# Reading a nanobody interface with a Trm112 family protein

The target is a Trm112 family protein from Formicincola oecophyllae. Its binding site is largely hydrophobic, formed by helical residues and neighbouring loops with backbone groups available for hydrogen bonding.

Target sequence: MAPTSEQGTAHVLPPDERLLKLLVCPVTGGPVHFDADFDNGSDSQGNPLPRGAIISPQARLAFRVEETIPIMLADEARPF

The binder is a 112-residue nanobody, numbered sequentially along its chain rather than by an antibody scheme.

Starting design: EVQLVESGGGLVQAGGSLRLSCVASGITIGNHYMAWYRQPPGNERDWVATIIGDITNYADSVKGRFTVSRDNAKNTLYLQMNSLEPEDTATYYCWDLLYNIWGQGTLVTVSS

Folding the sequences together gives this model.
């Protein structure tokens, strides 16, 4: 489904839960988790991006999700 | 049809070495996020190593002994396992994140 909005907030399509358990952070090799409400900010035109990201607490990085797929590229991750 | 097929397992004495292969067909593995997992007899599947692009990560239990690599010309992921220990006995699986597919596994038995 396209993200279900609560109070006008869009969310990414969540990755499969079993797949999430298989992920490690590409930077640290440590654990990651999916935060469905992570604020990804806005695109270059000021439009809000859908919420949700794969979080590496040790690296302090957020990895985006595209059509249920975690994008685990360190050079595309967002620091927080 | 998309497949991953592991090979190279077998019986080896402690201290020995093996190289596992994971050959992909139906896809080009390129820079995919891929991983090796292992399942010891009677236990859950444990993470061993991950590669994405040229960046690699290893579980603490195998760091310094195992090396993951890939050869894109052969569309193959490798796991070089050195200084093998009986605790390394397991079925080894490769996994590709993008397609969320596993190989069938290859059995490694390390005798003391």

All structures and binding effects described here come from computational prediction, not laboratory measurement. Each step makes one substitution in the binder and is compared with the parent, the best design so far.

## CDR3 and CDR2 against the helix and loop

Q: What does L97I, in CDR3, do to predicted binding?

A: It is greatly reduced. The parent's L97 rests against target L19 and L23, whereas the variant cannot be placed with confidence. Isoleucine is just as hydrophobic but branches closer to the backbone, so shape probably matters here.

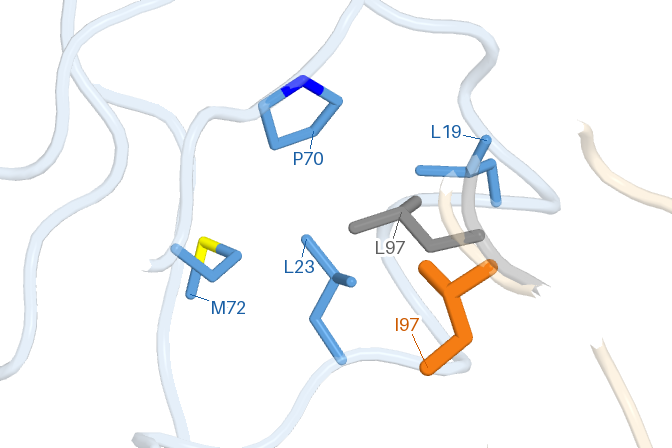
L97I laid onto the parent's pose near target L19, L23, P70 and M72, with the old side chain gray, the new one orange and target residues blue. In every panel, a dashed line is a polar contact in that particular model; the text goes by what most predictions agree on, which may be fewer bonds.

Q: How does N57T, in CDR2, fare?

A: It underperforms badly in silico. Binder N57 hydrogen bonds to the backbone of target P26 and G29 and lies against G29. The variant has no reliable pose. Threonine is polar too, but its shorter side chain probably cannot reproduce the amide's bonding geometry.

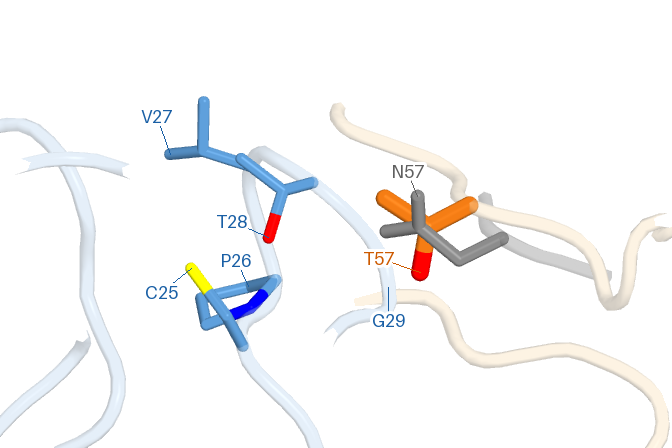
N57T beside the target segment from C25 to G29.

Q: And N57D, which keeps asparagine's shape?

A: Predicted affinity decreases sharply, and the binding mode is uncertain. Aspartate replaces the amide's hydrogen bond donor with a charged acceptor. This suggests that the target backbone at P26 and G29 needs a donor, which a carboxylate cannot supply.

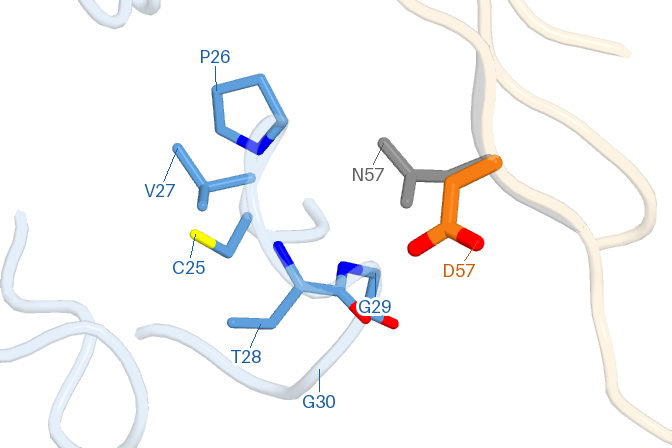
N57D laid onto the parent's pose beside target C25 to G30.

Q: What happens with the aromatic substitution L97F?

A: Predicted binding is much weaker. Leucine's contacts with target L19 and L23 give way to an unresolved placement. A rigid ring may be too bulky here, and together with isoleucine it suggests that hydrophobicity alone is insufficient.

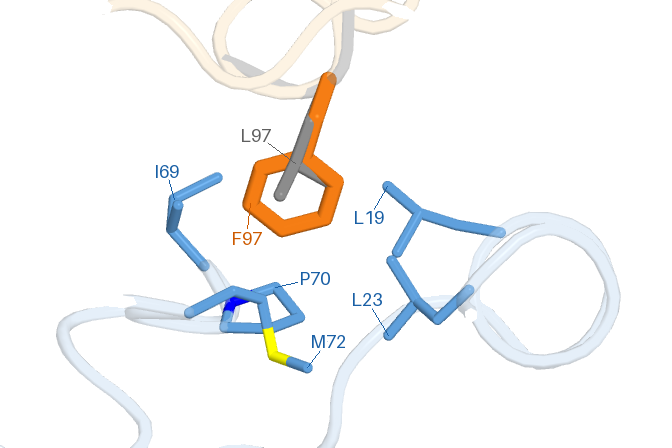
L97F laid onto the parent's pose near target L19, L23, I69, P70 and M72.

## CDR1 and CDR2 along the target backbone

Q: What is the effect of Y33E, in CDR1?

A: The modelled interaction gets far weaker. Binder Y33 presses against target L23 and M72 and hydrogen bonds to the V24 backbone. No dependable pose emerges with glutamate, which removes the ring and hydroxyl and would probably put a charge among nonpolar side chains.

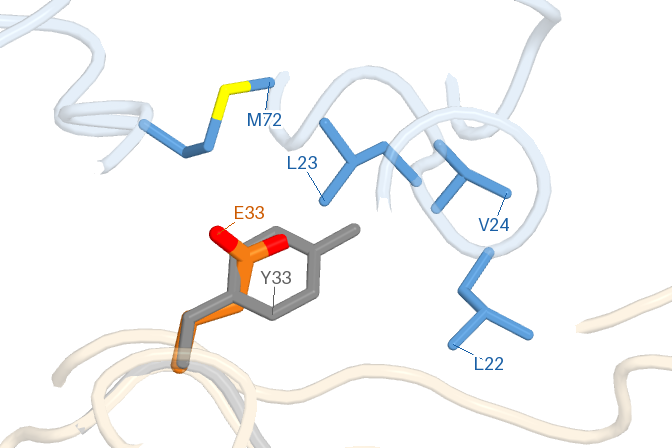
Y33E laid onto the parent's pose near target L22, L23, V24 and M72.

Q: How does Y33F, which retains the ring, compare with the parent?

A: It also underperforms by a wide margin in silico, with no convincing placement. Phenylalanine lacks only tyrosine's hydroxyl, so the hydrogen bond to target V24 is the likely missing piece.

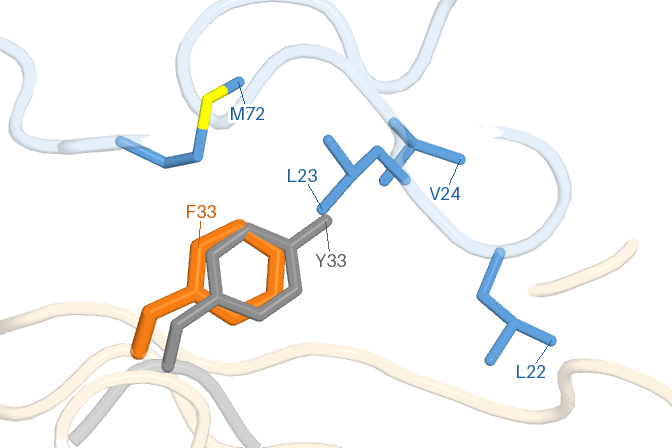
Y33F near target L22, L23, V24 and M72.

Q: Back in CDR2, what does N57L do?

A: Predicted affinity decreases steeply, and the pose is again uncertain. Leucine is close to asparagine in size, but its side chain cannot hydrogen bond to target P26 or G29. All three replacements point to a need for the amide itself.

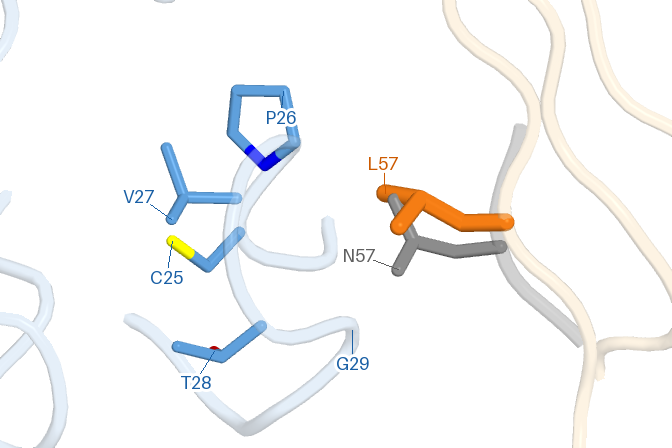
N57L beside target C25 to G29.

## CDR3 at positions 98 and 100

Q: How does L98Y fare?

A: Predicted binding is reduced, plainly but less severely than in the earlier steps. Both leucine and tyrosine touch target I69 from this position, so the contacts do not explain the loss.

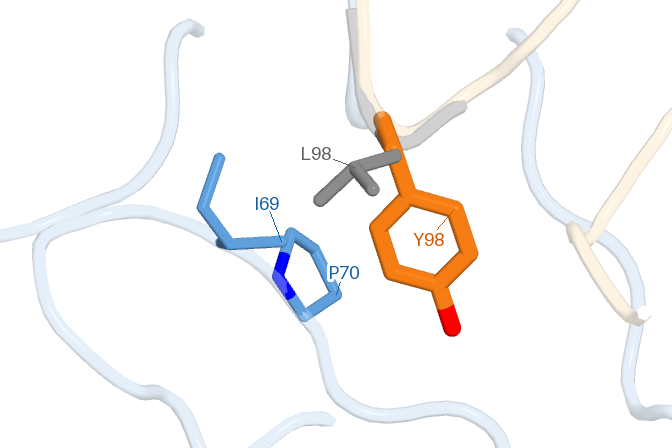
L98Y near target I69 and P70.

Q: What about the polar-to-hydrophobic substitution N100L?

A: The modelled interaction gets much weaker. Binder N100 lies against target L19, which might seem a natural partner for leucine, yet the variant finds no trustworthy pose. That contact offers no explanation, though asparagine may help shape CDR3.

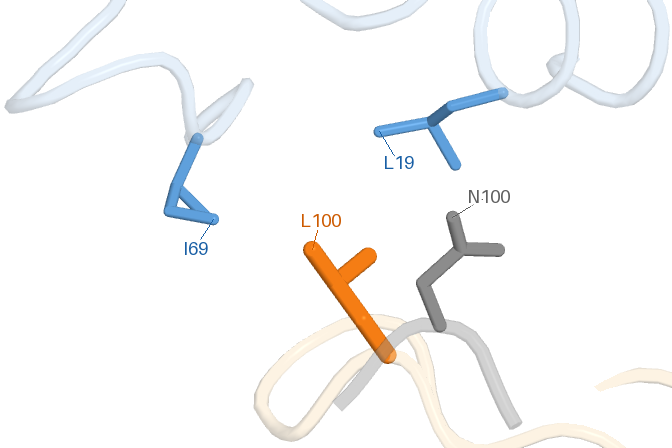
N100L near target L19 and I69.

## CDR2 and CDR1 around P26, V24 and M72

Q: What follows from I52V, in CDR2?

A: It outperforms the parent in silico. Binder I52 touches target M72 and L73, while the smaller V52 touches P26 instead. Elsewhere, binder L97 gains a contact with M72, and W95 loses its contact with target L19. Less bulk at position 52 may let the surfaces settle together differently. I52V is carried forward in the new parent.

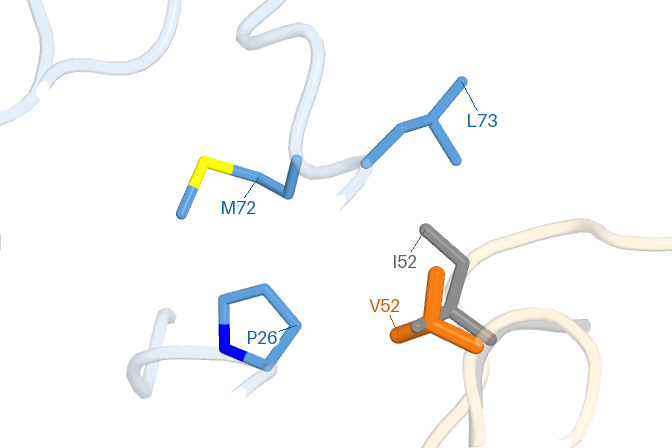
I52V near target P26, M72 and L73.

Q: On this parent, what does T50A do nearby in CDR2?

A: Predicted binding is greatly reduced. Binder T50 sits against target V24, but with alanine the complex cannot be modelled confidently. Losing threonine's methyl and hydroxyl groups may leave a gap beside that valine.

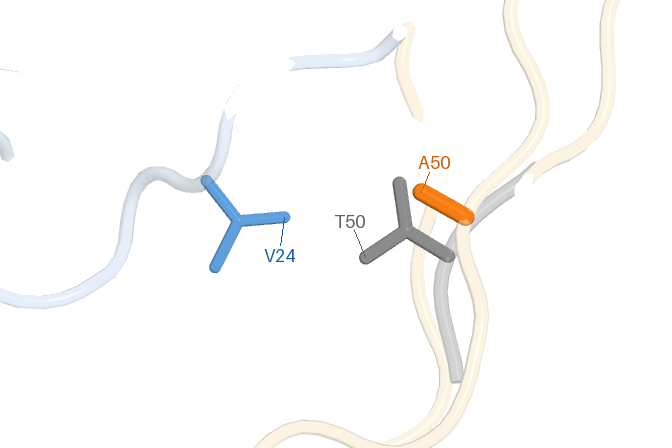
T50A beside target V24.

Q: How does Y33F behave now that position 52 is valine?

A: Predicted binding is again far weaker. This time the contacts can be read: F33 keeps target M72 but loses both the L23 contact and the hydrogen bond to the V24 backbone. That supports the idea that the hydroxyl anchors the ring.

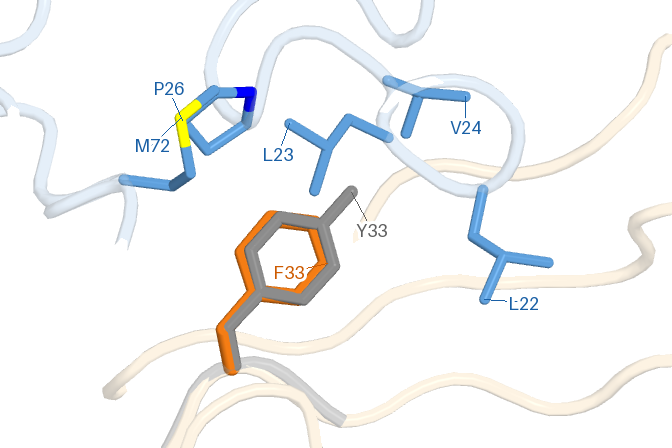
Y33F near target L22, L23, V24, P26 and M72.

Q: What happens with the smaller, polar substitution V52S?

A: Predicted affinity increases. Binder S52 gives up valine's contact with target P26 and forms a hydrogen bond to the M72 backbone. Binder Y33 now reaches P26, and L97 adds target P70. Serine probably combines a useful polar link with more room for its neighbours. The parent now carries S52.

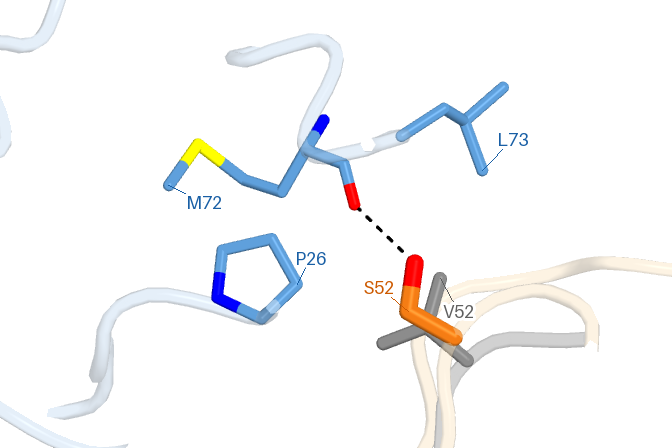
V52S near target P26, M72 and L73.

Q: With serine in place, how does Y33L fare?

A: The modelled interaction gets much weaker. Binder L33 retains only target M72, losing tyrosine's contacts with L23 and P26 and its hydrogen bond to V24. Like glutamate and phenylalanine, leucine apparently cannot replace a ring tipped with a hydrogen bond donor.

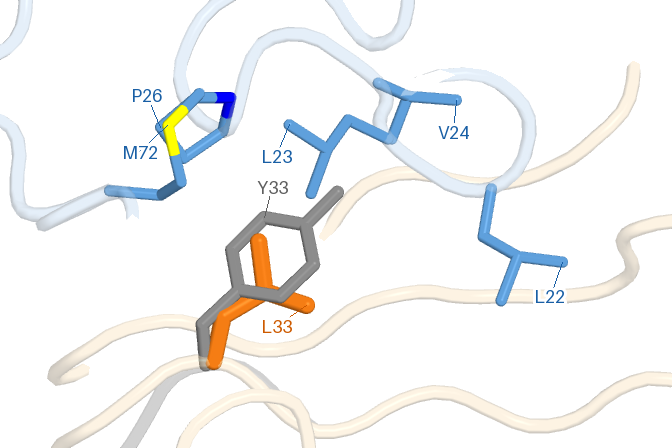
Y33L near target L22, L23, V24, P26 and M72.

Q: What does removing a side chain through T50G do?

A: Predicted affinity decreases heavily, and the placement is unreliable. Glycine has no side chain to cover target V24 as threonine does, and it may also loosen the binder's backbone. As with alanine, trimming this position seems to remove needed support.

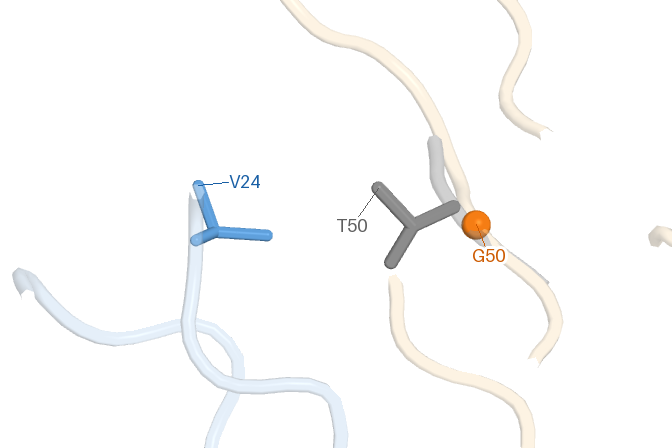
T50G beside target V24.

## CDR3 between the helix and M72

Q: How does L97V compare with the parent?

A: It underperforms severely in silico. Binder L97 spans target L19, L23, P70 and M72, whereas V97 only grazes L23. Elsewhere, binder N57 gains a hydrogen bond to the target's V27 backbone and a contact with T28, and W95 regains target L19, but these do not compensate. Valine is probably too short, and it shares isoleucine's early branching.

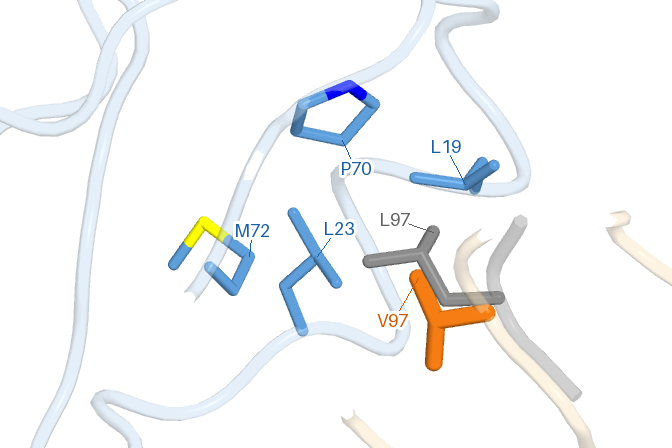
L97V near target L19, L23, P70 and M72.

## What this target wants from a binder

The best design overall differs from the start only by I52S, reached through valine. Its predicted binding is much stronger than the starting design's, and its interface is modelled with confidence.

Final design: EVQLVESGGGLVQAGGSLRLSCVASGITIGNHYMAWYRQPPGNERDWVATISGDITNYADSVKGRFTVSRDNAKNTLYLQMNSLEPEDTATYYCWDLLYNIWGQGTLVTVSS

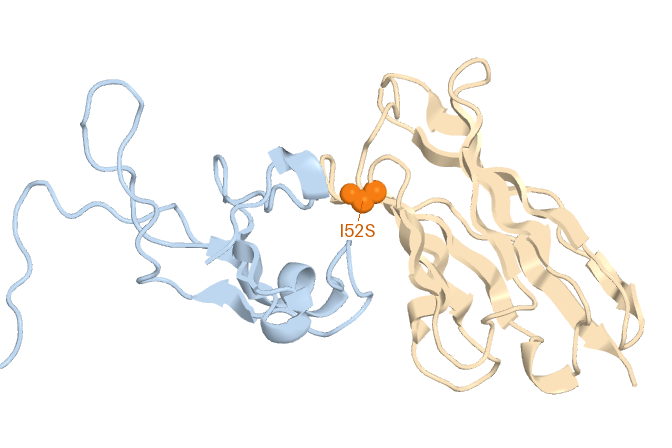
The whole final complex, with the target pale blue, the binder pale orange and the changed side chain, I52S, as orange spheres.

The predictions favor a closely fitted hydrophobic interface held by hydrogen bonds to the target's backbone. Binder position 33 calls for tyrosine, which covers target L23, P26 and M72 while bonding to V24. Position 57 favors asparagine's neutral amide against target P26 and G29. At position 52, a small polar serine that bonds to M72 does better than the bulkier hydrophobic residues.

Binder position 97 favors leucine's length and shape for spanning target L19, L23, P70 and M72, and position 50 favors threonine against V24. N100 and L98 are also preferred to the single alternative tried at each, for unclear reasons. Binder Y37 hydrogen bonds to the backbone of target L22, W47 covers V24, W95 covers L22 and L23, and W102 touches L22, but these four positions are untested.

The predictions argue against losing the hydroxyl at 33 or the amide at 57, placing an acid at either, shrinking position 50, or putting a beta-branched or aromatic residue at 97. Even substitutions that look conservative can sharply reduce predicted binding on this surface.